Designing a nanobody against a Methylobacterium DUF6894 protein

How does a binder grip a surface where oily side chains lie among acidic ones? Burying the first is favorable, but burying the second without a polar partner is costly. That is the problem posed by this DUF6894 domain-containing protein from an unclassified Methylobacterium. All structures and outcomes here are computed, and none is confirmed by experiment.

Target sequence: MSERFYFDLENGVITISDKEGVEAASLEEAMDEARKVISEMAEEIAEAFPGETWLLVVRDEAGSLVARLPIKA

Starting nanobody: QVKLQQSGGGLVQPGGSLRLSCAASESIDFGTNSGWYRQAPGNQRELVATINYSGKINYADSVKGRFTISRDNAKNTVYLQMNNLEPGDTAVYYCNLYVLESLRDRRDYWGQGTQVTVSS

The predicted pose of the binder on its target:
């Protein structure tokens, strides 16, 4: 059985909602994907938004908060 | 596909002024960061000025007090007013638009570049 998780982007001012989500076999697999994405985008975000803190916010299909991860290297 | 059209630039004497424009084919207010970078021959591209979705502005230390970035959302255009130009400002200036639509939809657009030359 797979579950769907949503990776929203937040900075305390705006939220960019993930409309598609990610299918994963487990929460742990979803968290591994989230960490991989963060490592891929951290430098790009730091360049585009200097001095800002961005978070990747993981929610399950019911909308419940699972994790809040800083987007940094 | 977004296109950035730059205008302005040219040759100017030290102490002179120039205004650069960068018109986007789509709205600039799509939760984005926009700005200006410059590159002189033999050097890496460096940030000059940025303005983000909330209106927050950042300048490189070397241009603070001399350059002013601004945005006209109705015209989808970002401007760079450059005053008190110095020979060290000589470079190709590129406008940049970074669009963050989602985790998987991150787009980075660059204008064609415009030459600014401050002659001694």
């Amino acid at each position: 059985m797979s579950e769907r998780f949503y990776f929203d982007l937040e900075n305390g001012v705006i939220t960019i909602s993930d409309k598609e989500g990610v299918e994963a076999a487990s929460l742990e697999e979803a968290m591994d994907e989230a960490r991989k994405v963060i490592s891929e985008m951290a430098e790009e975000i730091a360049e585009a938004f200097p001095g800002e803190t961005w978070l990747l916010v993981v929610r399950d299909e019911a909308g419940s908060l699972v994790a809040r991860l800083p987007i940094k290297a | 596909q977004v296109k950035l059209q730059q205008s302005g630039g040219g040759l100017v004497q030290p102490g002179g002024s120039l205004r650069l424009s960068c018109a986007a084919s789509e709205s600039i207010d799509f939760g984005t960061n926009s700005g200006w970078y410059r590159q002189a021959p033999g050097n890496q591209r460096e940030l000059v000025a940025t303005i983000n979705y909330s209106g927050k502005i950042n300048y490189a230390d070397s241009v603070k007090g001399r350059f002013t970035i601004s945005r006209d959302n109705a015209k989808n255009t970002v401007y760079l007013q450059m005053n008190n130009l110095e020979p060290g400002d000589t470079a190709v200036y590129y406008c940049n638009l970074y669009v963050l639509e989602s985790l998987r939809d991150r787009r980075d657009y660059w204008g064609q570049g415009t030459q600014v030359t401050v002659s001694s």

Numbering runs sequentially along each chain, without an antibody scheme. Target residues are labelled as such, and all others belong to the binder, whose three binding loops are CDR1, CDR2 and CDR3. Each variant is compared with the parent sequence, the best design so far.

1. Problem: N58 in CDR2 grazes target P50, while Y98 in CDR3 hydrogen-bonds to target E44 and lies against target A48 and F49. Is N58->T + Y98->E predicted to bind worse than the parent sequence? Solution: Yes, far worse, with no reliable docking. A likely cause is repulsion between the new glutamate and target E44.

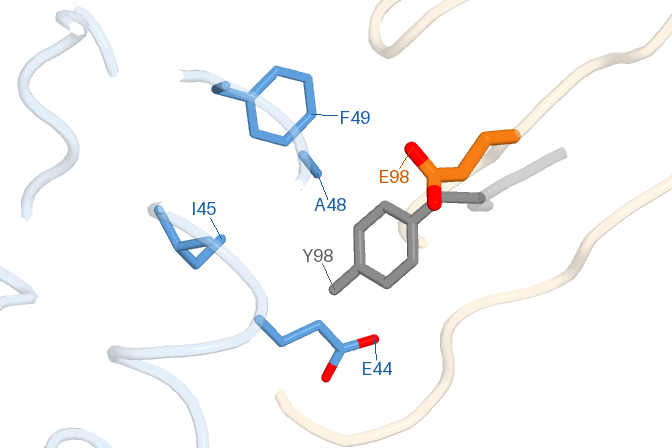
Y98->E near target E44, A48 and F49, with the old side chain gray, the new one orange and target residues blue. Throughout, dashed lines are the polar contacts of just the one model drawn; a bond that most other predictions lack is treated as absent in the text.

2. Problem: Besides N58, consider CDR3 residues L100, nestled among target L9, I16, I45, F49 and W54, and R106, salt-bridged to target E44. Is N58->Y + L100->Y + R106->S a stronger binder in the prediction? Solution: No, much weaker, with no settled complex. Tyrosine may be too bulky and polar for the leucine's pocket, though the other mutations could contribute.

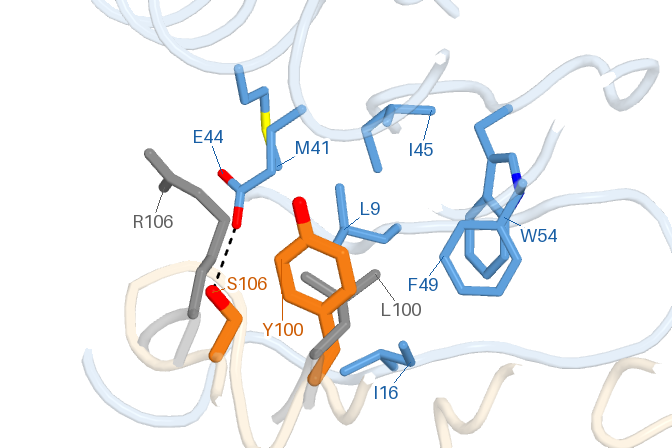
L100->Y and R106->S near target L9, E44, F49 and W54.

3. Problem: N58 and CDR3 residue R104 only brush target P50 and V22, respectively. Is predicted binding enhanced by N58->K + R104->Y? Solution: No, it is essentially unaltered. The tyrosine rests on target V22 and the lysine finds no lasting partner, suggesting that both positions are forgiving.

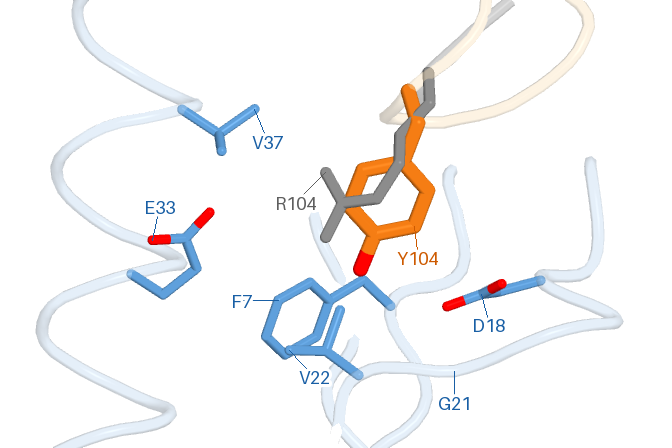
R104->Y near target F7, D18 and V22.

4. Problem: L103 in CDR3 touches target F7 and V37, and R106 meets target M41 and E44. What happens to predicted affinity with N58->R + L103->I + R106->Y? Solution: It holds steady. R58 reaches target P50, I103 adds target L9, M41 and L56, and Y106 keeps its neighbors without the salt bridge. Extra packing may offset the lost charge pair.

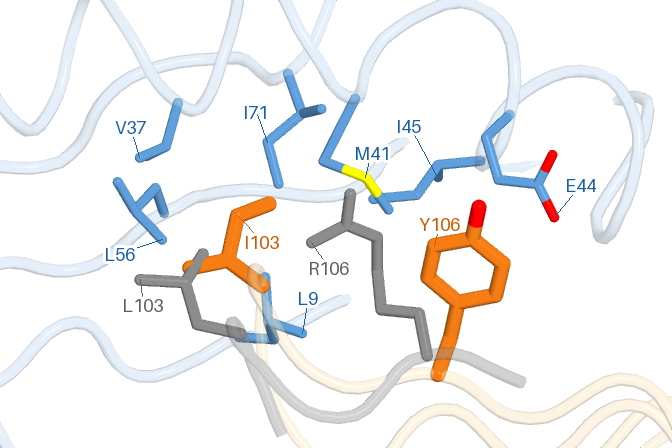
L103->I and R106->Y near target L9, V37, M41 and E44.

5. Problem: In CDR1, T32 skims target F49, while N33 contacts it and hydrogen-bonds to the backbone of target A48. Does T32->W + N33->R + R106->M give better computed affinity? Solution: No, poorer. W32 leans on target I14 and F49, but R33 loses the hydrogen bond and M106 the salt bridge, perhaps together outweighing that gain.

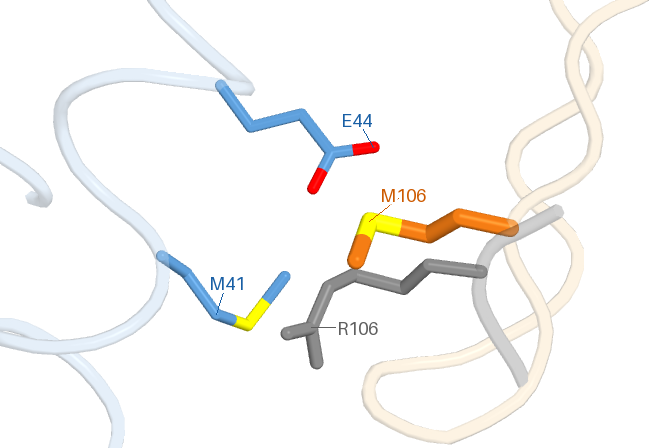
R106->M beside target M41 and E44.

6. Problem: K56 in CDR2 lightly meets target P50, G51 and E52. In CDR3, V99 has no steady partner and E101 grazes target I16. Is K56->R + V99->I + E101->P expected to bind worse? Solution: Yes, far worse, without a dependable binding mode. These faint contacts do not explain it, but proline might distort the loop beside L100.

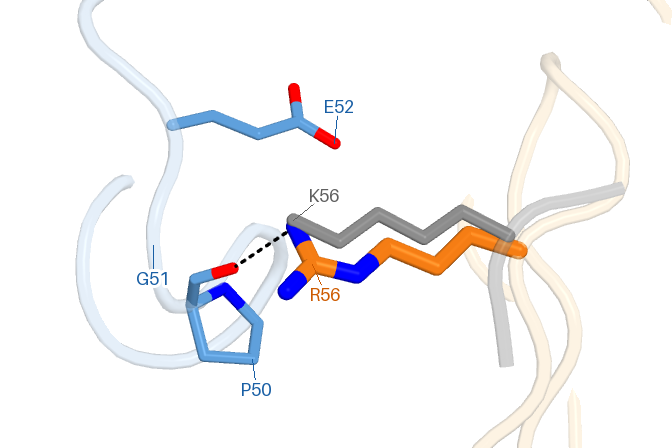
K56->R near target P50, G51 and E52.

7. Problem: In CDR2, N52 hydrogen-bonds to target E52, and Y53 bonds to target N11 and E52 while covering target V13, I14, F49 and W54. S102 in CDR3 brushes target L9 and I16. Is N52->F + Y53->T + S102->K predicted to be stronger? Solution: No, much weaker, and its placement is uncertain. Removing both partners of target E52 and a large ring plausibly unseats CDR2.

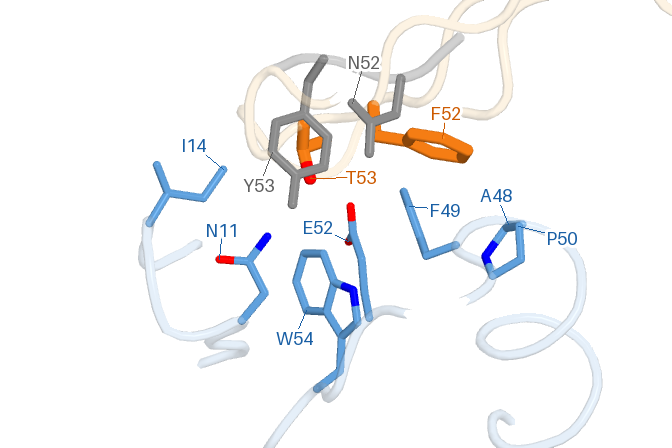
Y53->T and N52->F near target N11, F49, E52 and W54.

8. Problem: Y53, L100 and L103 all cover hydrophobic parts of the target. Is modelled binding enhanced by Y53->H + L100->F + L103->V? Solution: No, it is diminished. H53 keeps only target N11, I14 and F49, and V103 trades target V37 for L9. F100 leaves target L9, I16 and W54 for M41 and E44, while Y98 loses target F49. The phenyl ring may fit the pocket poorly.

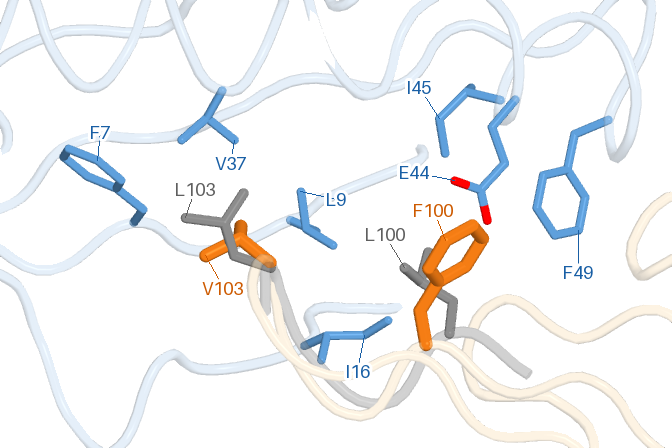
L100->F and L103->V near target F7, L9, I45 and F49.

9. Problem: T32 skims target F49, N52 bonds to target E52, and R106 pairs with target E44. What happens to expected affinity with T32->W + N52->K + R106->V? Solution: It falls sharply, and no convincing complex forms. Variant 5 still docks with W32 and without R106, so suspicion falls on K52 or the short valine.

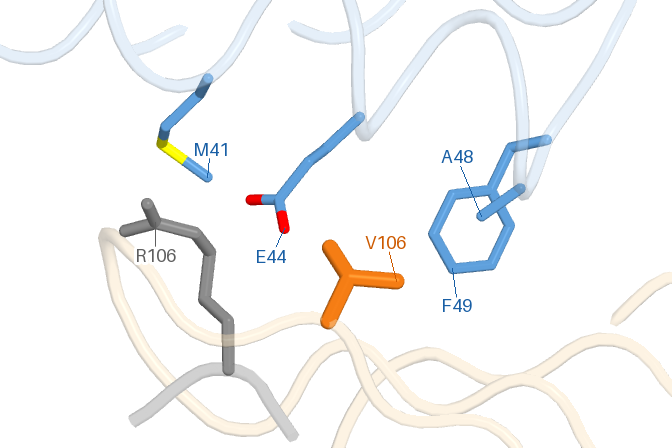
R106->V near target M41 and E44.

10. Problem: Y53 spans target N11, V13, I14, F49, E52 and W54, and R106 contacts target M41 and E44. Does Y53->V + R106->H give better predicted affinity? Solution: No, poorer. V53 retains only target I14, and H106 offers target E44 a hydrogen bond in place of a salt bridge. Both shorter side chains probably cover too little.

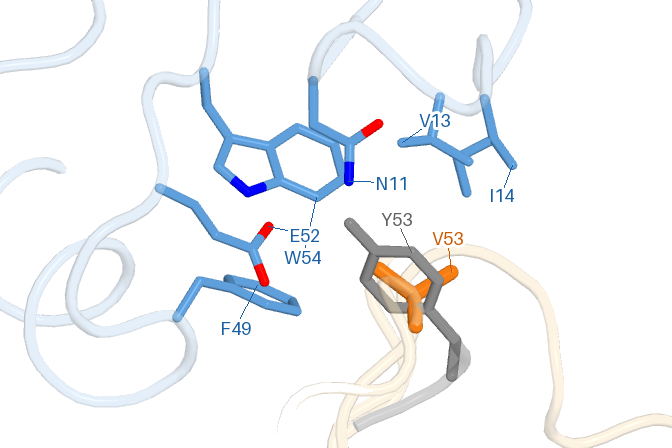
Y53->V near target N11, I14, F49 and W54.

11. Problem: G31 in CDR1 and I57 in CDR2 have no lasting target contacts, while L103 sits on target F7 and V37. Is G31->S + I57->T + L103->V predicted to bind worse? Solution: No, it is better, and becomes the parent sequence. S31 reaches target I16, T57 stays unengaged, and V103 adds target L9 and L56. Compact branching may suit this pocket, but valine also appears in the weaker variant 8, so credit remains shared.

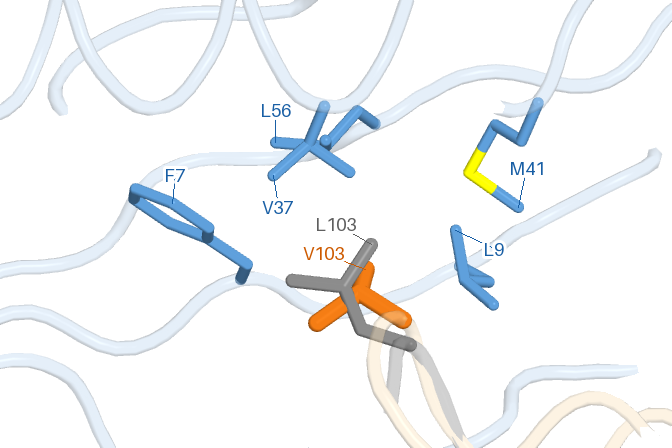
L103->V among target F7, L9, V37 and L56.

12. Problem: N52 bonds to target E52, V103 fills its pocket, and R104 now forms salt bridges with target D18 and E20. Is N52->Y + V103->L + R104->H computed to be stronger? Solution: No, much weaker, with no trustworthy docking. L103 is tolerated in the starting design and R104 is replaceable in variant 3, which points toward the bulky Y52.

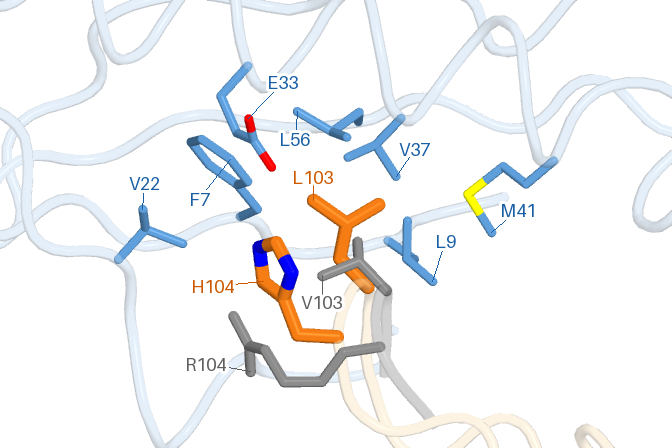
V103->L and R104->H near target F7, L9, V22 and V37.

13. Problem: Y53 and Y98 both touch target F49, and Y98 and R106 both engage target E44. Is predicted binding enhanced by Y53->R + Y98->G + R106->I? Solution: No, it is greatly diminished, leaving no clear binding mode. Losing both rings and both polar partners of target E44 is probably too much at once.

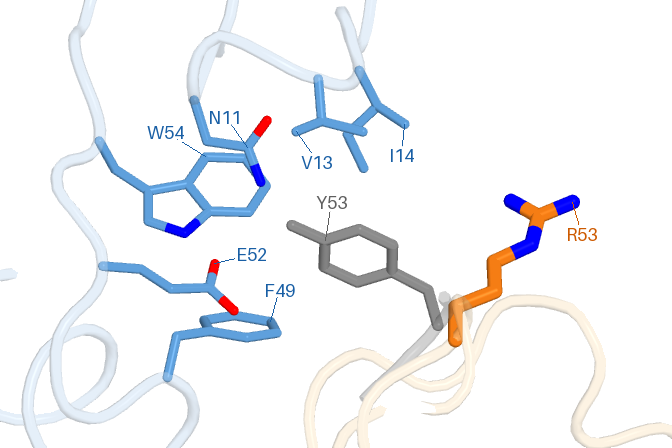
Y53->R laid onto the parent's pose, near target N11, F49, E52 and W54.

14. Problem: T32 and E101 graze target F49 and I16, respectively, and N33 bonds to the backbone of target A48. What happens to modelled affinity with T32->N + N33->G + E101->R? Solution: It rises, making this the parent sequence. The new residues make only glancing contacts. N52 gains target F49 and N58 gains target P50, while S31 loses target I16 and L100 loses target I45. Contacts hardly explain the rise, but glycine may let CDR1 resettle, and arginine may complement the acidic target.

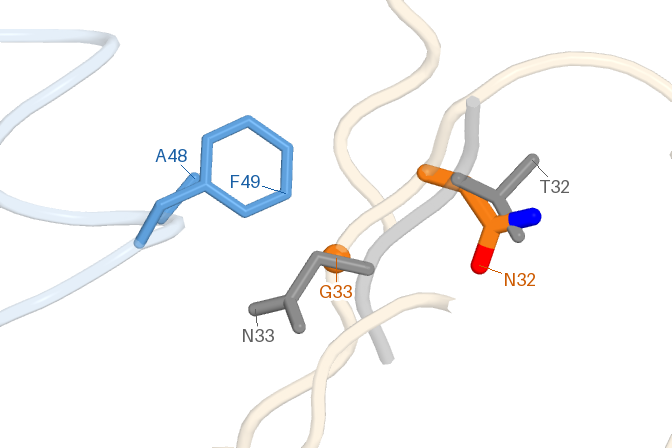
N33->G and T32->N near target A48 and F49.

15. Problem: K56 brushes target P50 and G51, Y98 bonds to target E44, and R104 pairs with target D18 and E20. Does K56->V + Y98->T + R104->F give better expected affinity? Solution: No, about equal. V56 meets target P50, T98 keeps only target A48, and F104 covers target F7, V22 and V37. F30 and L47 gain contacts as Y53 sheds some, so new packing seems to balance lost polar bonds.

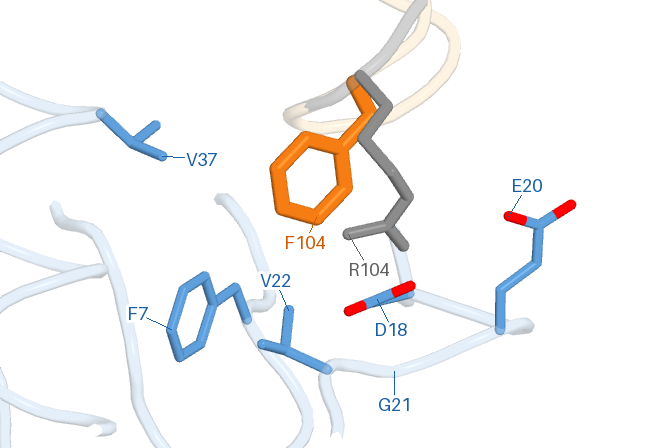
R104->F near target F7, D18, E20 and V22.

16. Problem: F30 in CDR1 has no steady partner, and R104 holds target D18 and E20. Is F30->P + R104->Y predicted to bind worse? Solution: No, it is equivalent. P30 stays unengaged, while Y104 hydrogen-bonds to target D18 and lies against target E20 and V22, apparently compensating for the salt bridges.

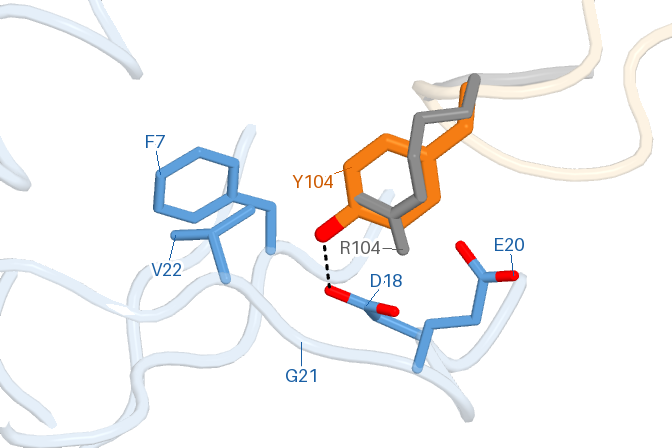
R104->Y near target D18, E20 and V22.

17. Problem: Y53 hydrogen-bonds to target N11 and E52, and Y98 to target E44. Is Y53->N + Y98->L a stronger binder in the model? Solution: No, much weaker. N53 disengages, L98 keeps its packing without the hydrogen bond, and L100 trades target L9 for I45 and F49. Since variant 15 tolerates losing Y98, the mutation at 53 is the likelier cause.

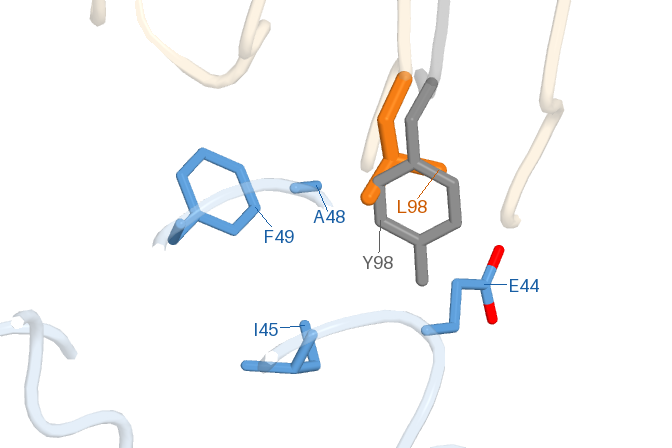
Y98->L near target E44, A48 and F49.

18. Problem: F30 has no lasting contact, and K56 skims target P50 and G51. Is computed binding enhanced by F30->P + K56->N? Solution: Yes, and both mutations are kept. N56 remains peripheral, but P30 now rests on target V13 and I14. L47 and T50 engage target E47, while Y53 releases target N11, I14 and F49. The binder seems to shift, and because P30 makes no such contact in variant 16, proline alone cannot take the credit.

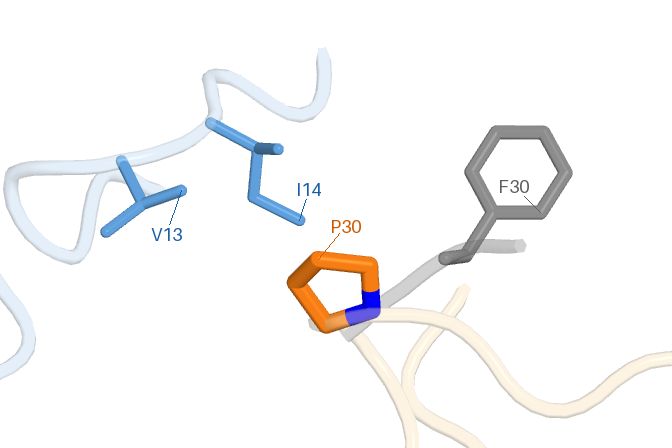
F30->P near target V13 and I14, with the old binder laid onto the new pose.

Variant 18 is the best overall, with a confidently modelled interface and far better predicted binding than the start. It combines the mutations of variants 11, 14 and 18.

Final nanobody: QVKLQQSGGGLVQPGGSLRLSCAASESIDPSNGSGWYRQAPGNQRELVATINYSGNTNYADSVKGRFTISRDNAKNTVYLQMNNLEPGDTAVYYCNLYVLRSVRDRRDYWGQGTQVTVSS

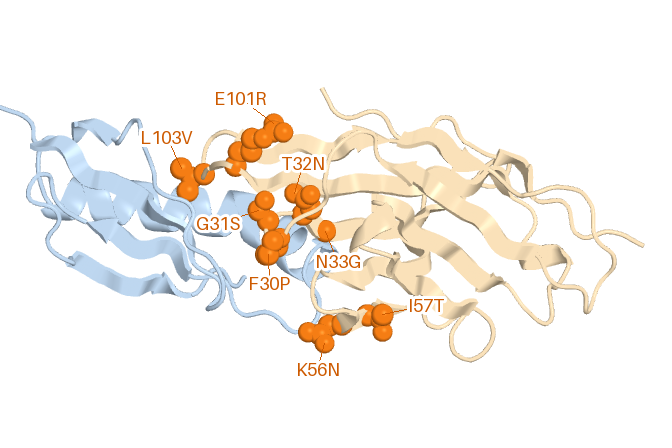
The final complex, with the target pale blue, the binder pale orange and side chains that differ from the start as orange spheres.

What does this target want? The predictions favor aliphatic side chains in CDR3: leucine at 100 against target L9, I16, I45, F49 and W54, and a branched residue such as valine at 103 against target F7, L9, V37 and L56. Around them, they favor partners for the acids: Y98 and R106 for target E44, R104 for target D18 and E20, N52 for target E52, and T50 and framework Y37 for target E47. Aromatic rings also serve at 104, and P30 covers target V13 and I14.

The predictions disfavor rings at 100, an acid at 98 and long or bulky residues at 52. Every variant replacing Y53 also fares worse, although that residue makes no firm contact in the final complex. Because mutations always come in groups here, each of these preferences remains an inference.